Shaping a nanobody against a glycerol dehydratase reactivase subunit

The target is a protein from Oscillospiraceae in the glycerol dehydratase reactivase beta (small) subunit family, and the sequence used here may be one domain of it. The site combines a helix, a neighbouring beta strand and the N-terminal segment.

Target sequence: MRPVEQERPTIKVFVASGYGRPATLLMLLHGIEEESIPFQVLEEQKGDAVALAWEASHQSRLEVGLGLDHDKLALHFGKLEADHPLFVISARSPEEQVRAIGANAARLVKKLPFKPLERQEEVNR

Starting nanobody: DVQLVESGGGLVQPGGSLRLSCAASGRYGTLPFMGWFRQAPGKAREFVVAINVFGRTHDAVSLEGRFTISRDNAKNTVYLQINSLRPEDTAVYYCASSTDSDSRMLSEPRGYDYWGQGTLVTVSS

Structure prediction before any mutation:
Amino acid sequence: MRPVEQERPTIKVFVASGYGRPATLLMLLHGIEEESIPFQVLEEQKGDAVALAWEASHQSRLEVGLGLDHDKLALHFGKLEADHPLFVISARSPEEQVRAIGANAARLVKKLPFKPLERQEEVNR
Amino acid sequence: DVQLVESGGGLVQPGGSLRLSCAASGRYGTLPFMGWFRQAPGKAREFVVAINVFGRTHDAVSLEGRFTISRDNAKNTVYLQINSLRPEDTAVYYCASSTDSDSRMLSEPRGYDYWGQGTLVTVSS
Repeated sequence: MRPVEQERPTIKVFVASGYGRPATLLMLLHGIEEESIPFQVLEEQKGDAVALAWEASHQSRLEVGLGLDHDKLALHFGKLEADHPLFVISARSPEEQVRAIGANAARLVKKLPFKPLERQEEVNR
Repeated sequence: DVQLVESGGGLVQPGGSLRLSCAASGRYGTLPFMGWFRQAPGKAREFVVAINVFGRTHDAVSLEGRFTISRDNAKNTVYLQINSLRPEDTAVYYCASSTDSDSRMLSEPRGYDYWGQGTLVTVSS
């Protein structure tokens, strides 16, 4: 009975099952907080970072989702195809990059220029 | 699911102090809000204090700062320090948590997704 319209829409942050880097998650959330957009965190989700970010973007009324797994952090937008996230960085990226991908989720909502991120390229062997 | 378990309740003298604990199940130390409510016999459940994942606190003005919340994200635990206890503080104290960062709902029970079973605090005359 509680209508969704009484709550502010949020960026959704989906965290994979068994995620073991709470300090990294906290730094990402600091990035969102600095840009003043509300967020919701759902932990113990099934999937990798890109799939989680895509699913999160489709559950977000703002169409913005972040996904975190042991290896990667991903930012997705609901209009993009599932395998083409907006940004992906290593879960071991420097704190500044982790904070920046969080800030970029909020900047996507606000239509502001993104902070620069190192792109995660396909692993070349 | 998140499970919350309160402890530390008991019988105390007026003017005394008590520290309550609320442990969250699993690795949910990243919940955006955790808070304390209380319910005296025959009364509605009332907001006491809340803390967000960043350590910012919000308290009920009527409680005059006698209630201090803290959290330990590594242990998935929040604490409620109650000082200068009065007989009117006698109540069941409930821990609650929210997955949403929107602070406009923090003082309302409907703003919280998970609840503990409560711990009784009795202040003798």

Numbering runs sequentially along each chain and follows no antibody scheme. All structures and binding effects here are computed predictions, so experiments might tell a different story.

At the start, the binder's CDR2 loop meets the target helix, where F54 lies against target L26, L29, H30 and E33. CDR3 forms backbone hydrogen bonds with the target strand at F39 and V41 and reaches target Q6 and R8. CDR1 touches target L25, F39, V41 and E43. Each candidate is made from the running best and compared with it.

The first candidate carries S98R in CDR3, where the serine has no steady contact with the target. It is predicted to bind much more tightly, and it becomes the running best. The new arginine sits near target R2, and binder D100 gains contact with target Q40. Two nearby positive charges would ordinarily repel, so the contacts do not readily explain a gain this large.

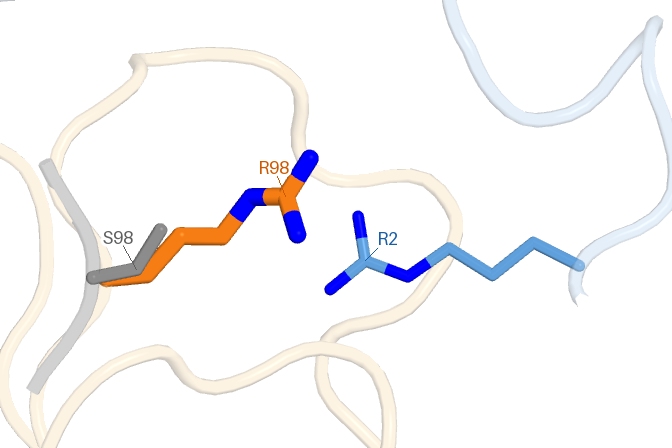
S98R beside target R2, with the old side chain in gray, the new one in orange and target residues in blue. In every panel, a dashed line is a polar contact in that particular model; a bond that most other predictions lack is treated as absent in the text.

G26N gives a side chain to a CDR1 glycine that only grazes target E44. Predicted binding is about the same, and the mutation is left behind. N26 forms a hydrogen bond with target E43, while the backbone of binder T30 loses its bond to that residue. One interaction may simply replace the other.

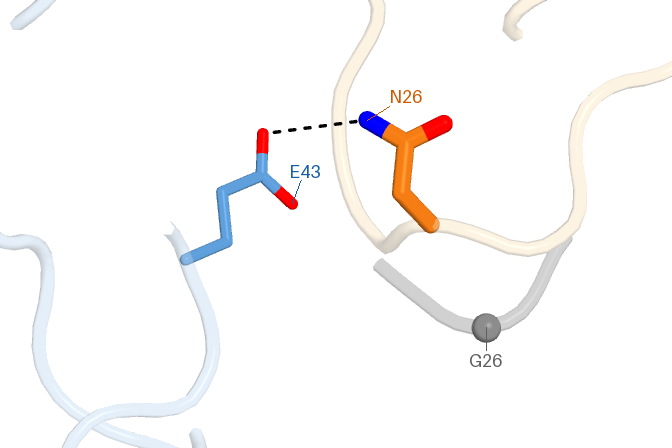
G26N with target E43.

R104G removes a CDR3 arginine that hydrogen-bonds to the backbone of target Q6 and lies against target R8 despite their shared charge. The candidate is predicted to bind about as tightly as the running best, which stays in place. G104 makes no steady contact. Losing useful packing may be offset by relief from charge repulsion.

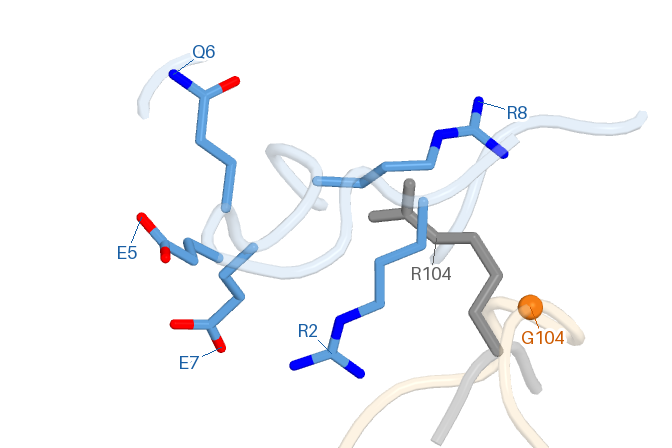
R104G near target Q6, E7 and R8.

L106A shortens a CDR3 leucine that has no lasting contact with the target. Modelled binding hardly changes, so the leucine stays. The alanine also finds no partner, and the bond from binder T30 to target E43 disappears. This side chain probably contributes little to the interface.

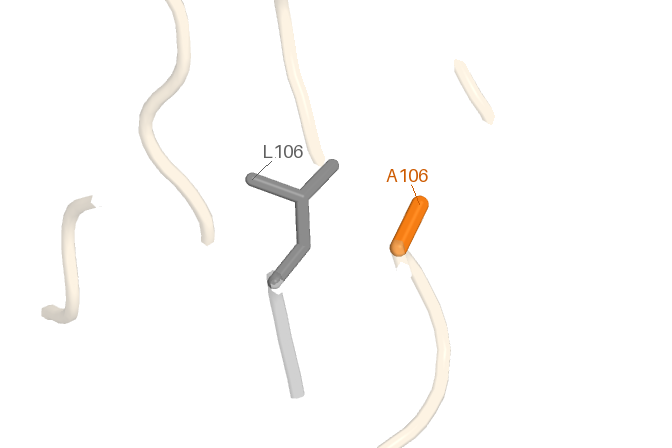
L106A, with no target residue close enough to be drawn.

T30S takes a methyl group from the CDR1 threonine whose backbone bonds to target E43. Predicted affinity is essentially unchanged, and the running best keeps T30. The serine has no steady contact. Binder Y28 gains packing against target E43, while binder D100 loses its contact with target Q40, and these small changes may cancel.

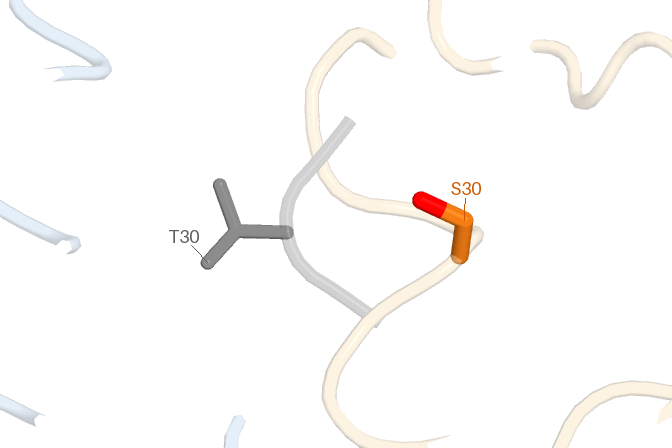
T30S, with the old binder overlaid on the new pose and no target residue near enough to be drawn.

The next candidate combines R56I in CDR2 with R104T in CDR3. In the running best, R56 only brushes target E33, and R104 contacts target Q6 and R8. The pair is predicted to bind more weakly and is dropped. I56 has no steady partner, and T104 scarcely reaches target Q6. Binder T99 gains a hydrogen bond to target R2, but binder T30 and D100 lose their contacts with target E43 and Q40, respectively. Since glycine is tolerated at 104, R56I may be responsible, although neither mutation is tested alone.

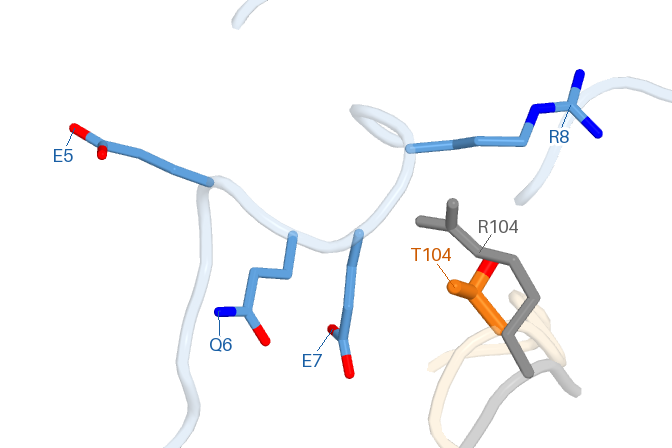
R104T near target Q6, E7 and R8.

T99W changes a CDR3 threonine that hydrogen-bonds to target Q40 and pairs backbone to backbone with target V41. This candidate is predicted to bind far more weakly and is set aside. It has no reliable modelled placement on the target, so its contacts cannot be read. Backbone pairing brings two chains close together, and there may be too little room for an indole ring.

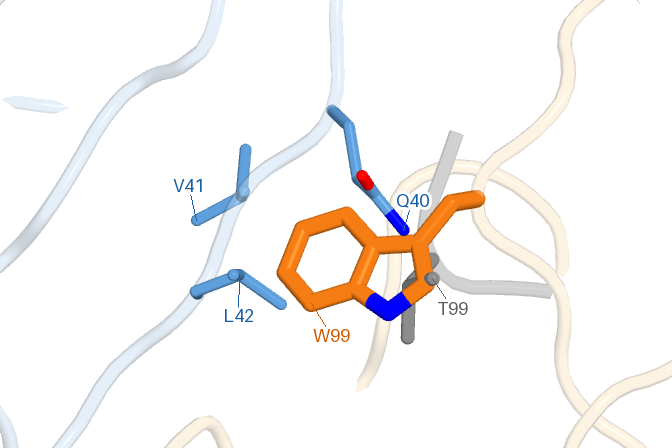
T99W overlaid on the earlier design's pose, with target Q40, V41 and L42.

Two residues along, S101F replaces a serine that rests against target F39 and hydrogen-bonds to its backbone through both main chain and side chain. The prediction is much weaker binding, and the serine is retained. The binder shifts, with F101 settling against target L26, L29 and V41. Binder N52 and R56 gain hydrogen bonds to target E33, but binder P32 and F54 lose target F39, and binder T30 loses target E43. A small hydroxyl side chain seems to hold the loop against the strand in a way that a large ring cannot.

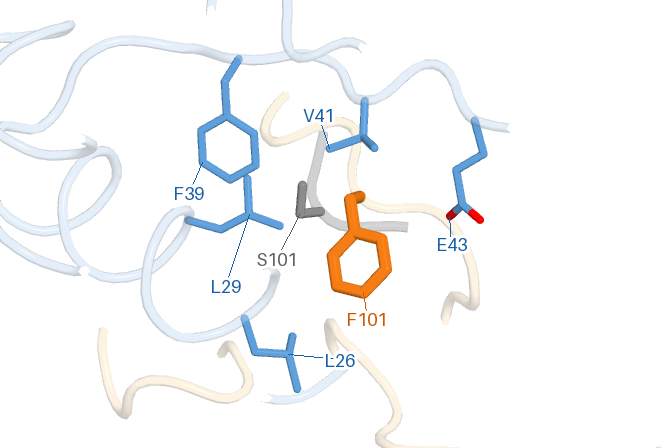
S101F with target L26, L29, F39 and V41, the old binder overlaid on the new pose.

F54Y adds a hydroxyl to the CDR2 ring that touches target L26, L29, H30, E33 and F39. With this addition, the nanobody is predicted to bind much more weakly, so F54 stays. The tyrosine hydrogen-bonds to the backbone of target L29 and still packs against L29, H30 and E33. It loses target L26 and F39, although binder N73 now touches L26. Accommodating the polar hydroxyl probably draws the ring away from its hydrophobic partners, at a cost the new bond does not repay.

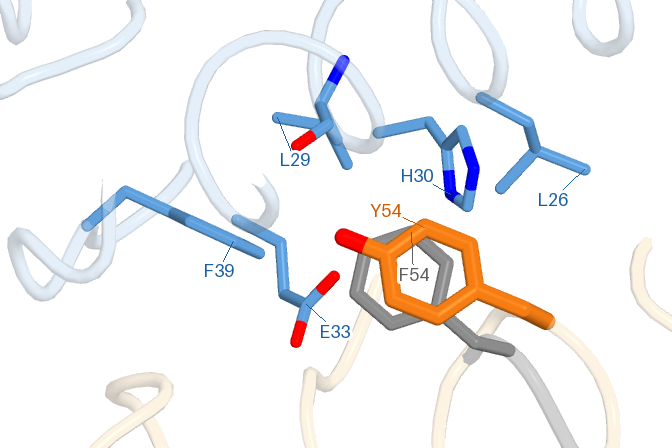
F54Y among target L26, L29, H30, E33 and F39.

T30D and D102G come together. T30 bonds through its backbone to target E43, and D102 in CDR3 lies against target R8. Predicted binding is far weaker, and neither mutation is kept. No dependable pose emerges. D30 might be repelled by target E43, while G102 removes an acidic neighbour of target R8 and may loosen the loop, but the two effects cannot be separated.

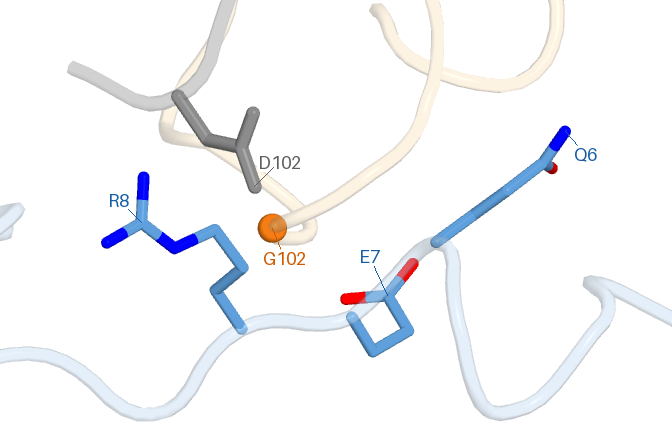
D102G overlaid on the earlier design's pose, with target Q6, E7 and R8.

Another pair, S101D and R110F, lies entirely in CDR3. S101 bonds to the backbone of target F39, while R110 touches target P3 and hydrogen-bonds to target Q6. The candidate is predicted to bind much more weakly and is discarded. Its placement is too uncertain to assign contacts. A charged aspartate side chain cannot donate a hydrogen bond as serine does, which would fit the S101F result, but losing R110 may also matter.

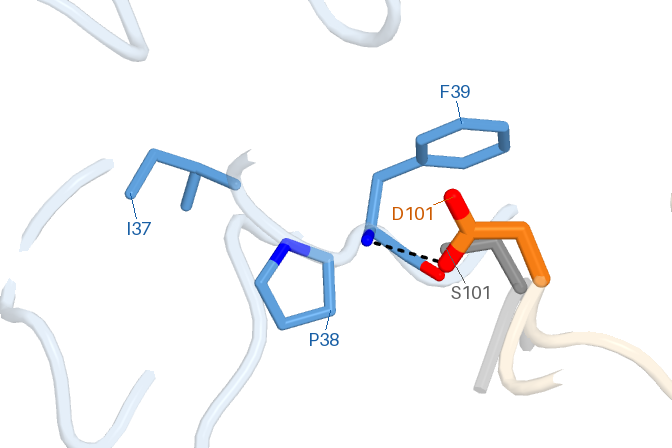
S101D with target I37, P38 and F39.

R104P puts proline in place of the arginine that contacts target Q6 and R8. Much weaker binding is predicted, leaving the running best unchanged. The complex has no trustworthy modelled arrangement. Because R104G is roughly neutral, loss of the arginine is an unlikely explanation. Proline restricts the backbone and lacks an amide hydrogen, so it more plausibly distorts CDR3.

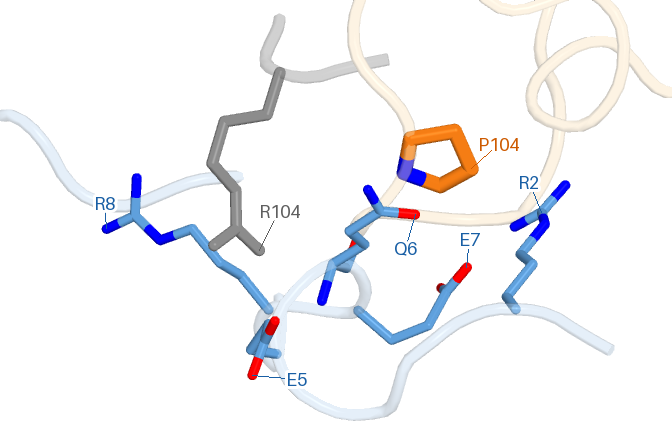
R104P overlaid on the earlier design's pose, with target Q6, E7 and R8.

The next candidate pairs T30Y with T99V. T30 has its backbone bond to target E43, and T99 bonds to target Q40 and V41. This nanobody is predicted to bind more tightly, and both mutations enter the running best. Y30 spreads across target P22, L25, L26, V41 and E43, whereas V99 only skims target F39 and Q40. Binder G29 takes over the backbone pairing with target V41, and binder Y28 meets target Q40. Binder V53 loses target L26, and binder F54 loses target F39. The tyrosine plausibly helps by covering a hydrophobic patch between helix and strand, although the gain can be assigned only to the pair.

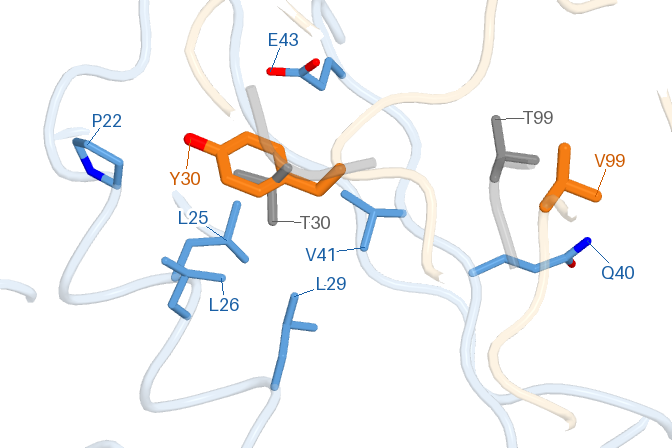
T30Y and T99V with target P22, L25, L26, Q40, V41 and E43.

G29I alters the CDR1 glycine that now pairs with the backbone of target V41. Predicted binding is tighter, and this candidate becomes the running best. I29 preserves the backbone bond and adds packing against target V15, V41, L42 and E43. Binder R27 gains a salt bridge to target E44, binder Y30 gives up target E43, and binder D113 is no longer close to the similarly charged target E7. Isoleucine probably covers surface that glycine leaves open, and its branched side chain suits an extended backbone.

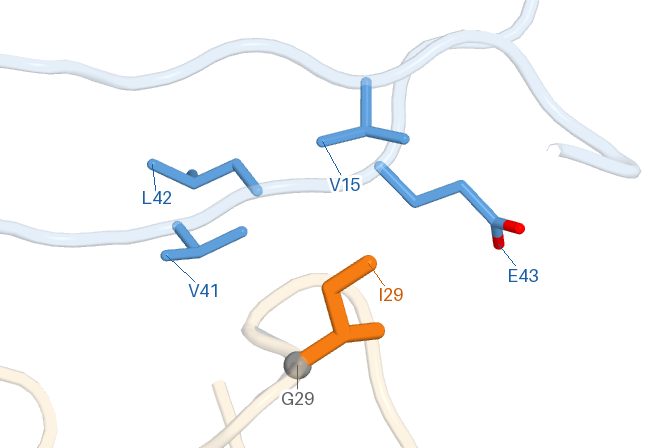
G29I with target V15, V41, L42 and E43.

F54I exchanges the ring lying against target L26, L29, H30 and E33 for a branched aliphatic side chain. The result is predicted to bind far more weakly and is not carried forward. I54 touches target H30 and E33 but neither leucine, while binder R104 gains a bond to the backbone of target Q6. Taken with F54Y, this suggests that the site needs both the reach and the nonpolar character of phenylalanine.

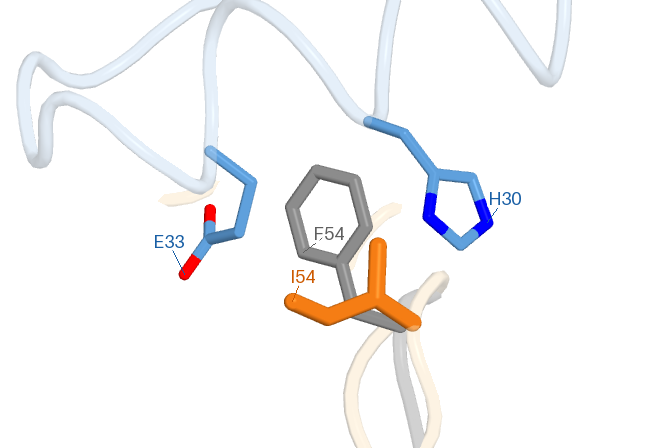
F54I with target H30 and E33, the old binder overlaid on the new pose.

Y30F is tried together with R98E. Y30 covers target P22, L25, L26 and V41, and R98 rests against target R2. The candidate is predicted to bind much more weakly, so both earlier residues stay. F30 keeps similar packing, trading target L26 for L29, while E98 has no steady contact. Binder I29 loses target L42, and binder D100 loses a salt bridge to target R2. Given the S98R result, R98 may help to arrange CDR3 around target R2, though the missing tyrosine hydroxyl could also contribute.

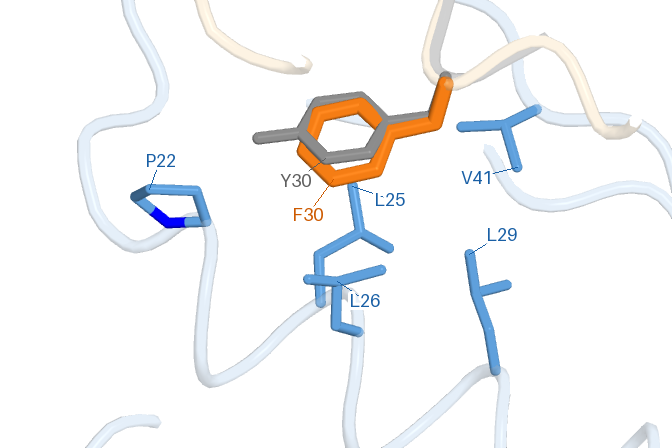
Y30F with target P22, L25, L26, L29 and V41.

Y28M replaces a CDR1 tyrosine that lies across target Q40 and L42. Weaker binding is predicted, and the tyrosine is kept. M28 touches only target L42. Binder I29 also loses target V15 and L42, and binder Y30 loses target P22, which suggests that the ring helps to seat its neighbours.

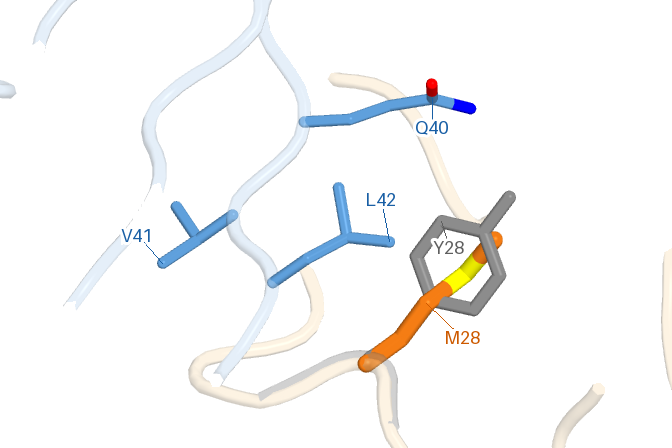
Y28M with target Q40, V41 and L42.

The best design overall carries G29I, T30Y, S98R and T99V. It is predicted to bind much more tightly than the starting nanobody, and its interface is modelled with confidence.

Final sequence: DVQLVESGGGLVQPGGSLRLSCAASGRYIYLPFMGWFRQAPGKAREFVVAINVFGRTHDAVSLEGRFTISRDNAKNTVYLQINSLRPEDTAVYYCASRVDSDSRMLSEPRGYDYWGQGTLVTVSS

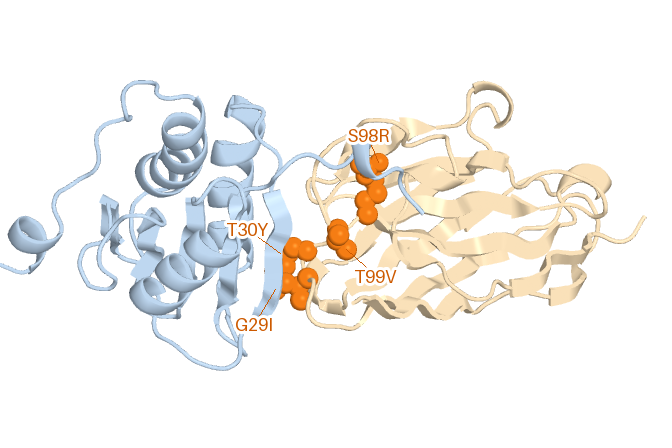
The final complex, with the target in pale blue, the binder in pale orange and side chains that differ from the start as orange spheres.

For this target, the predictions favor a binder that pairs with the strand's backbone and covers the hydrophobic surface beside it. Binder R27, I29 and S101 make backbone bonds to target E43, V41 and F39, respectively. In CDR1, the favored side chains are an aromatic ring at 28, a branched hydrophobic residue at 29 and tyrosine at 30, the last introduced together with valine at 99. Against the target helix, binder position 54 does best with phenylalanine. In CDR3, the predictions favor serine at 101 and arginine at 98, with binder D100 and D113 forming salt bridges to target R2.

The changes to avoid, by the same predictions, are bulky rings at binder positions 99 and 101, tyrosine or isoleucine at 54, methionine at 28 and proline at 104. Charge alone is a poor guide near the target's N-terminus, where an arginine is favored beside another arginine. A new hydrogen bond also deserves caution if making it costs hydrophobic packing.